# Mutating a minibinder against a LexA repressor DNA-binding domain-containing protein

The target was a LexA repressor DNA-binding domain-containing protein from Gemmatimonadota.

Target sequence: MFEMNEVQSTVSEMQRNTFLRRIAEVSQEDPNRWVPVGIIGEELGLPYEVALAIVDRLREEGFVRRGGGGRLEPPHGPRVHILPQGVEHLRALDEGQNG

Starting binder: SLLENEIGMMLAAQALKNGPGVDADSMRRVLDMIEKTAAKQKHYRKNKKVLLKAYIKRVKDPELRKKAERLYRKIEALEAQ

Modelled complex:
């Protein structure tokens, strides 16, 4: 069912944006503040593996950088910090697609 | 408040994807929340339409279907502005 694939993609997009916004809030948009992604996933009610997949997507998009030392057990997980492109993405969302 | 709106939309999207498995009172609240944020969250208007259209095709409760259809048309009107 191709329509359900579009629905899943839409849900994933919203999950990714929410996750990124929470990273930005916890870090206060400071790229020197590292954020454990498992904690954010737990706050958002997302399974740990879903949180990891979202972080991989955010990293691939250039919105976050993953730290090298984050081999923590769930719920902590790897750590990330927000990049300028991630902050810009959120700012564009707040301005709306017509702006 | 910004994050609260984003969390609400994330949960609403999951509820619409689940569709008929969500109880009527919960779905009514989901549709109300989508309506309340439709004017402010311009960037999600297309996404909301995708979710609503898929839900309308699957919903069996006629009152929820009418509510979702009205909301779909409202979002279309907002996009036309």
């Amino acid at each position: 069912m191709f329509e359900m694939n579009e629905v899943q993609s839409t849900v994933s997009e919203m999950q990714r944006n929410t996750f990124l916004r929470r990273i930005a809030e916890v870090s206060q948009e400071d790229p020197n503040r590292w954020v454990p992604v498992g904690i954010i996933g737990e706050e958002l009610g997302l399974p740990y593996e879903v949180a990891l997949a979202i972080v991989d997507r955010l990293r691939e998009e250039g919105f976050v950088r993953r730290g090298g030392g984050g081999r923590l057990e769930p719920p902590h997980g790897p750590r990330v910090h927000i990049l300028p492109q991630g902050v810009e993405h959120l700012r564009a969302l707040d301005e709306g697609q017509n702006g | 408040s910004l994050l609260e709106n984003e969390i609400g939309m994330m949960l609403a999207a999951q509820a619409l994807k689940n569709g008929p498995g969500v109880d009527a009172d919960s779905m009514r609240r989901v549709l109300d929340m989508i309506e309340k944020t439709a004017a402010k969250q311009k960037h999600y208007r297309k996404n909301k339409k995708v979710l609503l259209k898929a839900y309308i095709k699957r919903v069996k409760d006629p009152e929820l279907r009418k509510k979702a259809e009205r909301l779909y048309r409202k979002i279309e009107a907002l996009e036309a502005q």

Every structure and binding outcome below came from computational prediction rather than measurement.

## Step 1: L2T, E6L, A54V and K57M

Binder L2 grazed target R21 and D94, and binder E6 formed a salt bridge with that arginine. Binder A54 and K57 lay against target E3, the lysine forming a salt bridge.

Under these mutations, the predicted interface became weaker, and the starting design remained the current lead. No reliable pose emerged. Removing the salt-bridging charges was a plausible cause, though neither loss was tested alone.

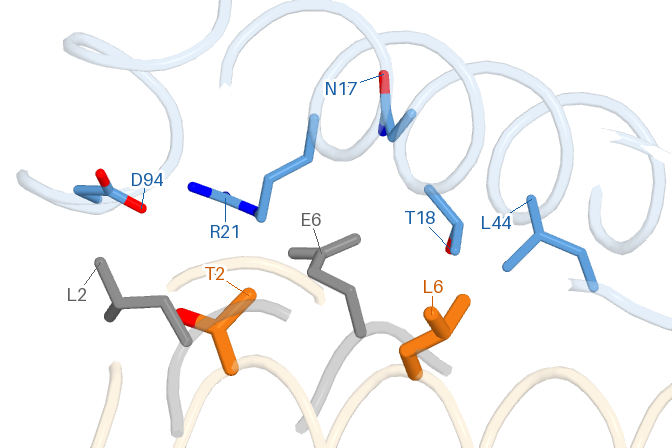
E6L and L2T overlaid on the earlier pose near target T18, R21 and D94, with old side chains gray, new ones orange and target residues blue. These views use one predicted model apiece and draw its polar contacts as dashes; the text counts only contacts that most of the models share.

## Step 2: L2I and L11H

In the binder's first helix, L2 only brushed target R21 and D94, while L11 had no stable partner.

For predicted binding, the pair was highly beneficial, and the variant became the current lead. I2 packed against target R21, H11 hydrogen-bonded to the backbone of target L44, and binder M10 gained contact with target L46. Closer packing, a hydrogen bond that leucine's side chain could not make, or both may have helped.

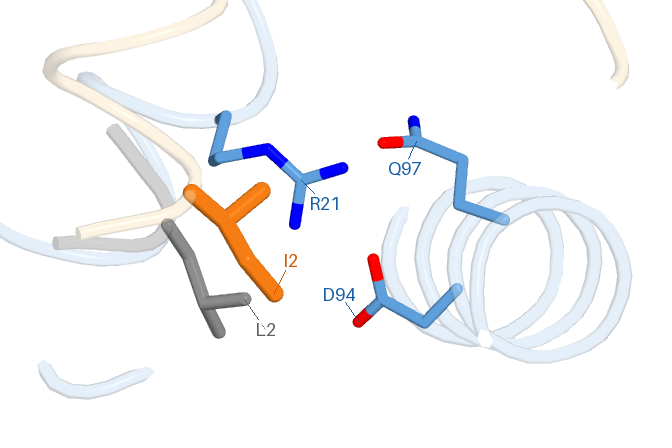
L2I beside target R21, D94 and Q97.

## Step 3: I7T, Q14M, D25A and H43N

Binder I7 rested on target L44, binder Q14 skimmed target V11 and Q15, and binder D25 made no lasting contact. The binder's loop residue H43 lay against target L93 and Q97, hydrogen-bonding to the latter.

The substitutions enhanced predicted affinity and were all carried forward. Binder M14 packed against target L46, a hydrophobic pairing that may have contributed. T7 only grazed target T18 and L44, A25 stayed out of contact, and N43 still leaned on target Q97. Target M14 gained binder A13 as a partner but lost binder N47 and L51.

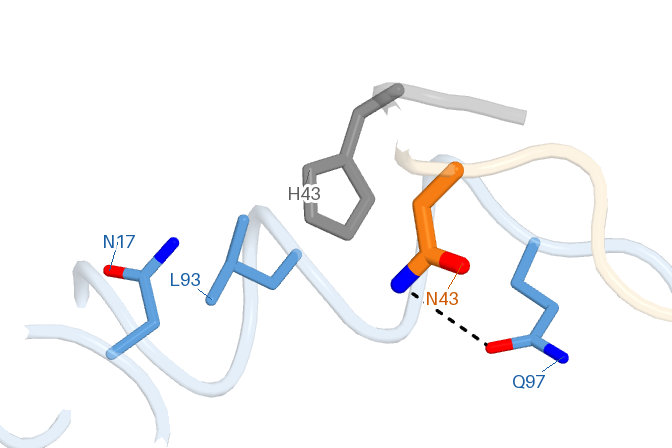
H43N beside target N17, L93 and Q97.

## Step 4: Q41N and K74E

Q41, in the binder's loop, lightly touched target Q97. K74, in its fourth helix, had no regular target contact.

With both mutations, the modelled interface became stronger, and this variant became the current lead. N41 packed against target Q97 and hydrogen-bonded to it, while binder E6 and M10 gained contact with target M14. Some contacts lapsed, including binder K17 with target V7. The shorter amide perhaps suited the loop better, although E74, still without a partner, could have acted indirectly.

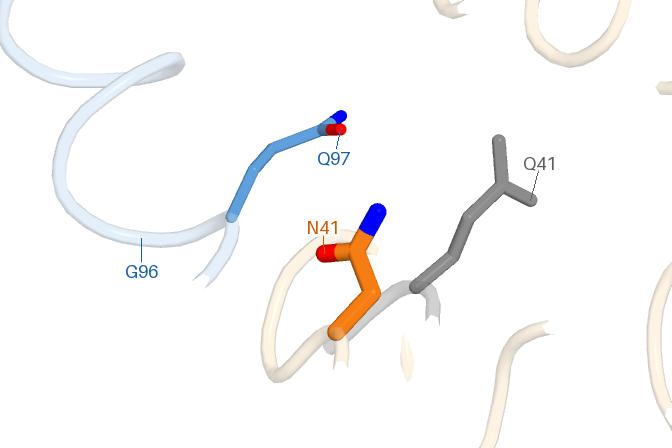
Q41N beside target G96 and Q97.

## Step 5: T7L and M10F

Binder T7 sat at the edge of target T18 and L44, whereas binder M10 nestled among target M14, Q15, T18 and L46.

For computed binding, the pair was strongly detrimental and was discarded. The variant could not be placed with confidence. A rigid ring may have fitted poorly where flexible methionine had lain, especially beside an enlarged residue 7.

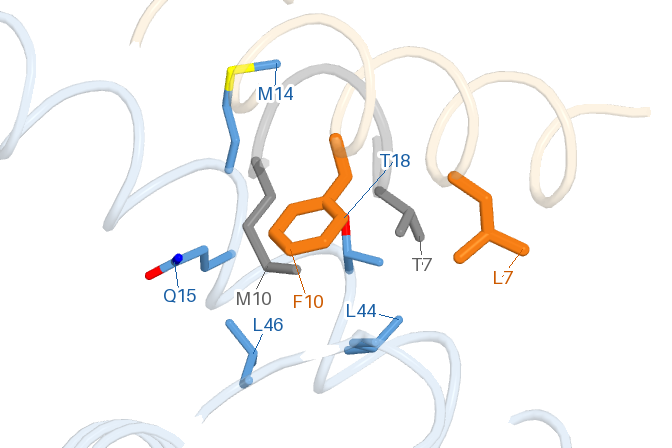
M10F and T7L among target M14, Q15, T18, L44 and L46.

## Step 6: M9A and K40E

Binder M9 packed against target M14, and binder K40 just reached target Q97.

The substitutions sharply reduced predicted affinity, so the current lead stood. No dependable pose was found. Trimming methionine to alanine probably removed useful hydrophobic contact, but the charge reversal could also have mattered.

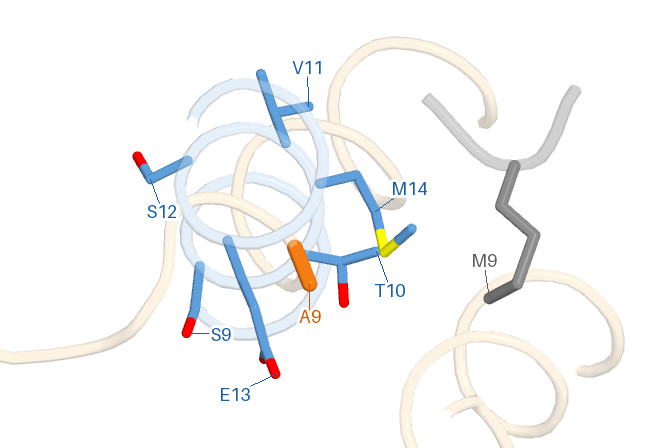
M9A overlaid on the earlier pose near target T10, E13 and M14.

## Step 7: E6Y and N43T

Binder E6 lay against target M14, formed a salt bridge with target R21 and shared a backbone hydrogen bond with target T18. Binder N43 hydrogen-bonded to the backbone of target L93 and touched target G96 and Q97.

Under these mutations, the predicted interface became much weaker, and neither was kept. The binding geometry was uncertain. Tyrosine lacked the charge to pair with arginine, and threonine may have been too short to replace asparagine's hydrogen bond.

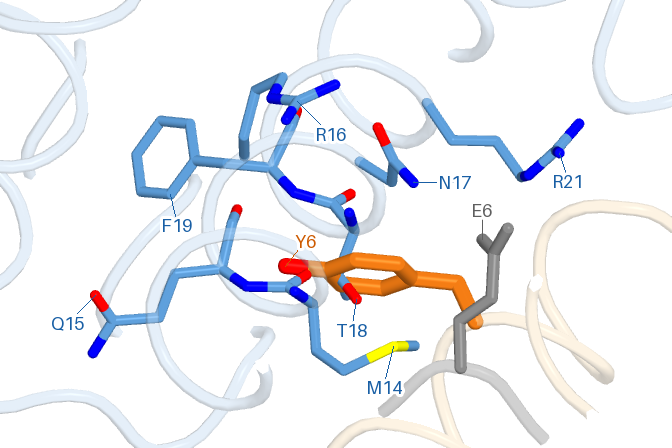
E6Y overlaid on the earlier pose near target M14, T18 and R21.

## Step 8: E6K and M10V

Binder E6 paired with target R21, and binder M10, a helical turn away, covered target M14, Q15, T18 and L46.

For modelled binding, the combination was severely detrimental and was dropped. It yielded no trustworthy pose. Lysine presumably repelled the arginine, while short, branched valine was unlikely to span methionine's site.

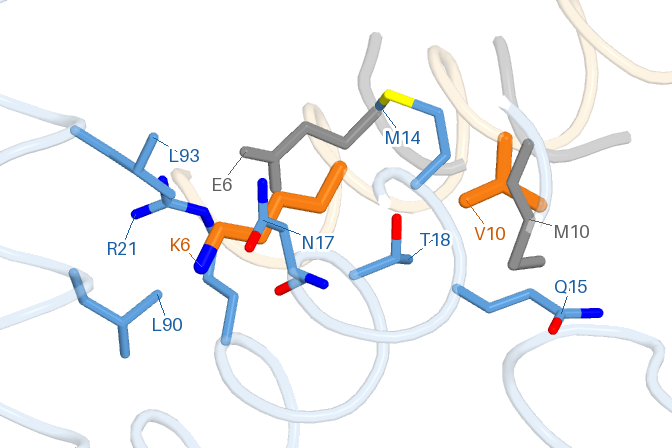
M10V and E6K overlaid on the earlier pose near target M14, Q15, T18 and R21.

## Step 9: M14N, K17A, K40R and N47D

Binder M14 lay across target V11, Q15 and L46. Binder K17 hydrogen-bonded to target Q8 and touched target V11, binder K40 grazed target Q97, and binder N47 hydrogen-bonded to target T10 and E13.

The substitutions greatly reduced computed affinity, leaving the current lead unchanged. Without a settled pose, the likely explanations were lost packing along the first helix and an acidic aspartate placed beside target E13.

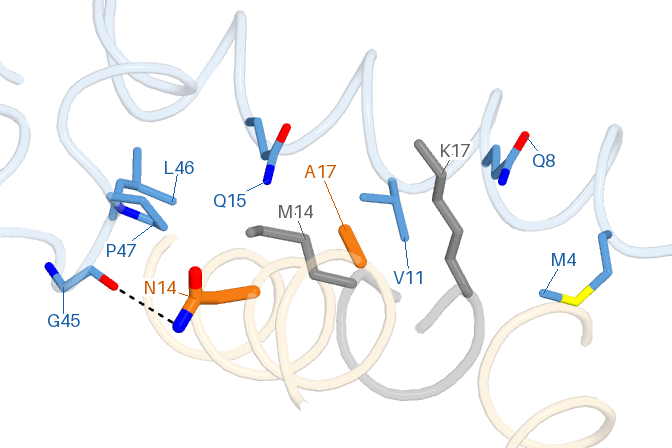
M14N and K17A near target Q8, V11, Q15 and L46.

## Step 10: M10Y, K42L, N43Y and K57H

Binder M10 contacted target M14, Q15, T18 and L46, and binder K42 brushed target G96. Binder N43 bonded to the backbone of target L93, while binder K57 paired with target E3.

With these mutations, the modelled interface became far weaker, and the variant was set aside. Y10 hydrogen-bonded to the backbone of target L44 but left target M14 and T18. Y43 bonded to target N17 instead, L42 still brushed target G96, and H57 only grazed target F2. The new hydrogen bonds apparently failed to repay the lost packing and salt bridge.

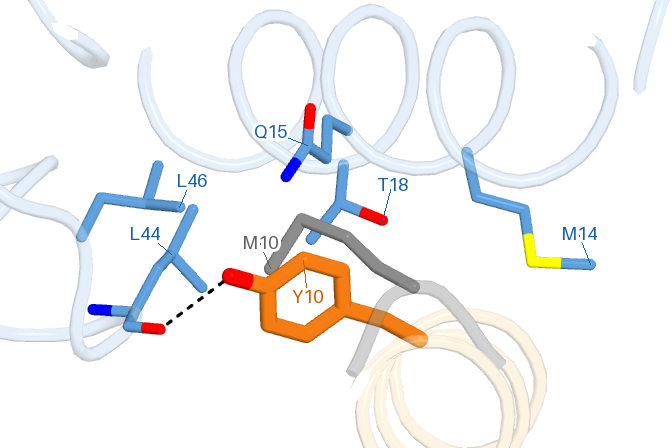
M10Y among target M14, Q15, T18, L44 and L46.

## Step 11: A13L and N43I

Binder A13 sat against target T10 and V11. Binder N43 lay by target G96 and Q97, bonded to the backbone of target L93.

For predicted binding, the pair was highly detrimental and was not retained. No convincing pose resulted. Leucine may have crowded the target helix, and isoleucine's side chain could not replace the amide's hydrogen bond.

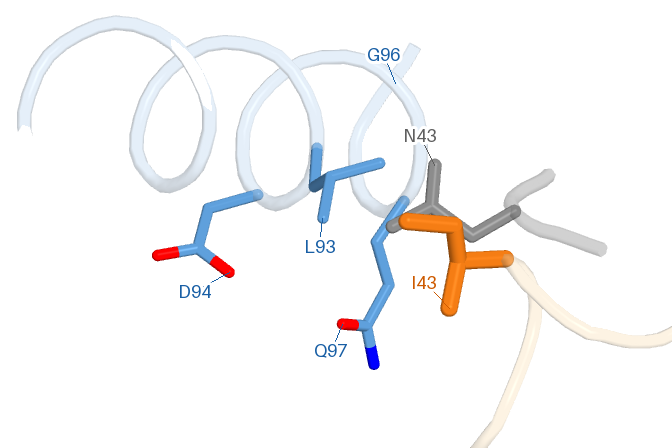
N43I near target L93, G96 and Q97.

## Step 12: E6A and M10V

Binder E6 held the salt bridge to target R21, and binder M10 stretched between target M14, Q15, T18 and L46.

The substitutions steeply reduced expected affinity, and the current lead was kept. The binder's placement was unresolved. Because alanine was uncharged, the repulsion proposed in step 8 was not required for a large loss. Removing the salt bridge, shortening residue 10, or both seemed sufficient.

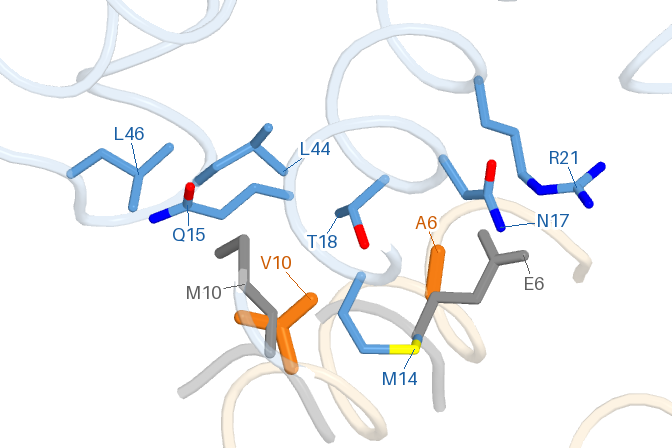
M10V and E6A overlaid on the earlier pose near target M14, T18, R21 and L46.

## Step 13: I2L and T7I

Both mutations restored starting residues. Binder I2 had packed against target R21 and Q97, while binder T7 had skimmed target T18 and L44.

Under the reversions, the computed interface became much weaker, so neither was adopted. I7 regained its packing against target L44, but L2 only grazed target R21, and binder L3 lost target T18 and R22. Either mutation may have unseated the beginning of the first helix.

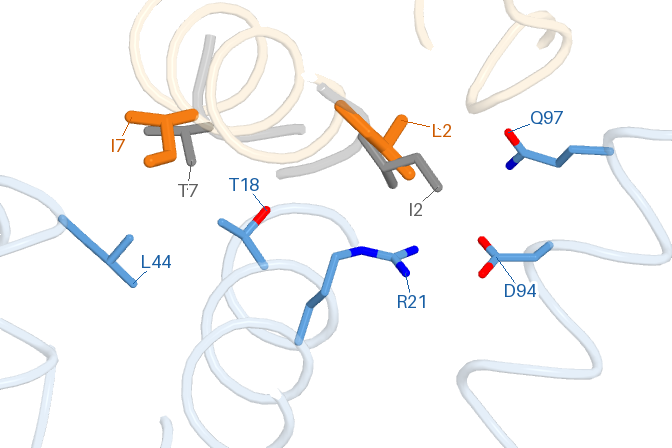
I2L and T7I near target T18, R21, L44 and Q97.

## Step 14: M14F and K42R

Binder M14 rested on target V11, Q15 and L46, and binder K42 made glancing contact with target G96.

For modelled binding, the pair was strongly detrimental and was discarded. F14 kept methionine's partners, and R42 brushed target Q97 and N98. Despite gains elsewhere, binder E6 and M10 lost target M14, and binder L3 lost target T18. The stiffer ring may have shifted the helix, although its effect was not isolated.

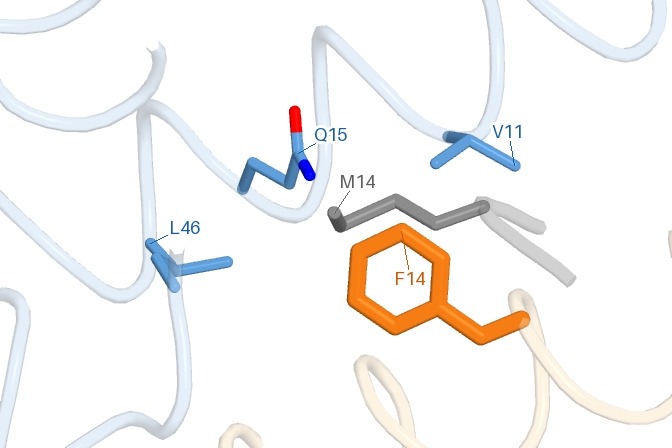
M14F beside target V11, Q15 and L46.

## Step 15: I2V, M9F, K42E and K57Y

Binder I2 touched target R21 and Q97, and binder M9 touched target M14. Binder K42 skirted target G96, while binder K57 formed a salt bridge with target E3.

The substitutions greatly reduced predicted affinity, and none was carried forward. No clear pose emerged. Altered packing at positions 2 and 9 and the removal of positive charge were all plausible causes.

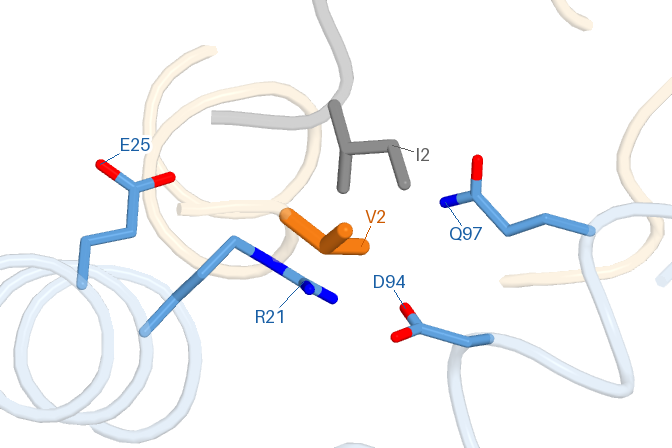
I2V overlaid on the earlier pose near target R21, E25, D94 and Q97.

## Step 16: K57V and R58I

In the binder's third helix, K57 paired with target E3, and R58 just reached target M4.

With these mutations, the predicted interface became far weaker, and the current lead stood. The complex had no reliable geometry. Replacing basic side chains with branched hydrophobic ones probably removed attraction to the target's acidic N-terminal region, and may also have destabilized the helix.

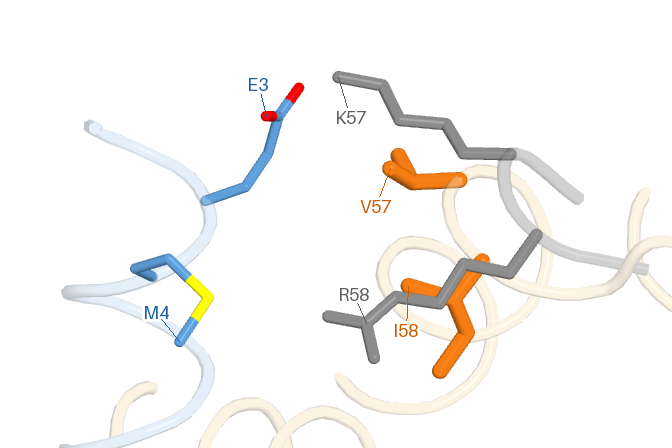
K57V and R58I overlaid on the earlier pose near target E3 and M4.

## Step 17: E6Q, M9L, N41Y and N47E

Binder E6 paired with target R21, and binder M9 lay on target M14. Binder N41 hydrogen-bonded to target Q97, as binder N47 did to target T10 and E13.

For computed binding, the set was severely detrimental and was dropped. Q6 hydrogen-bonded to target R21 and the backbone of target N17, but formed no salt bridge. L9 kept target M14, Y41 lost steady contact, and E47 touched target T10 and M14 without hydrogen bonds. Retained packing seemingly could not make up for the missing polar interactions.

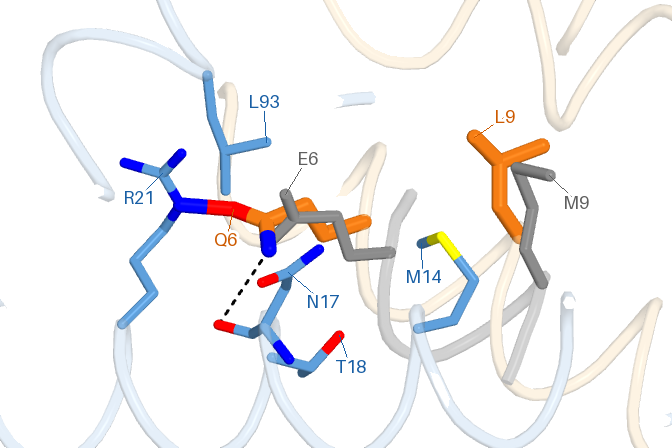
E6Q and M9L near target M14, N17, T18 and R21.

## Step 18: K42S and K57H

Binder K42 made only faint contact with target G96, whereas binder K57 formed a salt bridge with target E3.

The substitutions sharply reduced modelled affinity and were not kept. S42 gained a hydrogen bond to the backbone of target G96, but H57 left target E3 for target F2, and binder E6 and M10 lost target M14. As in step 10, the lost salt bridge and packing probably outweighed the new bonding.

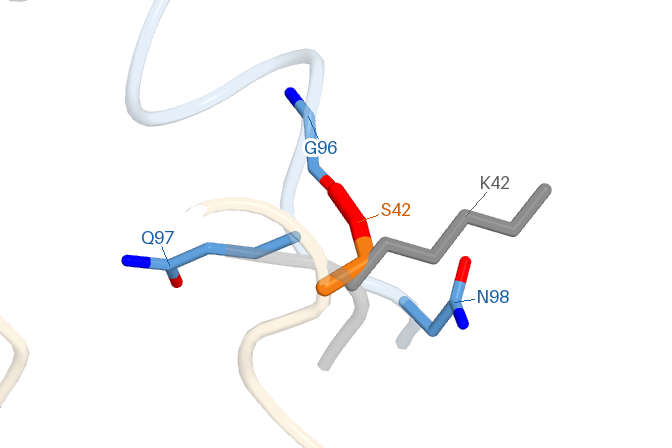
K42S beside target G96, Q97 and N98.

## The best design and what the target favored

The best design arose in step 4 and was predicted to bind far better than the start, with a confidently modelled interface. It carried L2I, I7T, L11H, Q14M, D25A, Q41N, H43N and K74E.

Final binder: SILENETGMMHAAMALKNGPGVDAASMRRVLDMIEKTAAKNKNYRKNKKVLLKAYIKRVKDPELRKKAERLYREIEALEAQ

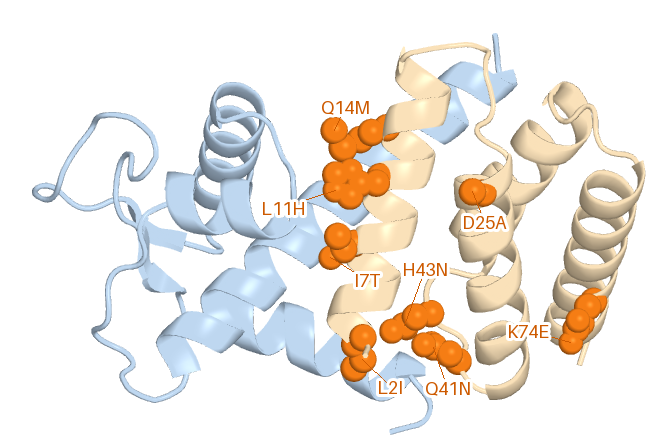
The final complex, with the target pale blue, the binder pale orange and side chains that differ from the start as orange spheres.

Because mutations always came in groups, preferences at single positions remained inferences. Along the binder's first helix, the predictions favored flexible methionines at 9, 10 and 14, covering target V11, M14, Q15, T18 and L46. Around them, they favored isoleucine at 2 and leucine at 3 against target R21, small residues at 7 and 13, histidine at 11 for the backbone of target L44, and lysine at 17 for target Q8.

Complementary charges flanked this patch: binder E6 met target R21, binder K53 met target E6, and binder K57 met target E3. The predictions also favored compact hydrogen-bonding asparagines at binder positions 41, 43 and 47, the first two facing target Q97 and L93 and the last facing target T10 and E13. Binder Y44, never mutated, contacted target M14 and N17.

The changes to avoid, as predicted, were removing the charge at binder position 6 or 57, replacing the methionines with short or aromatic residues, enlarging 7 or 13, and placing an acid at 47. New hydrogen bonds did not rescue variants that gave up a salt bridge and central packing.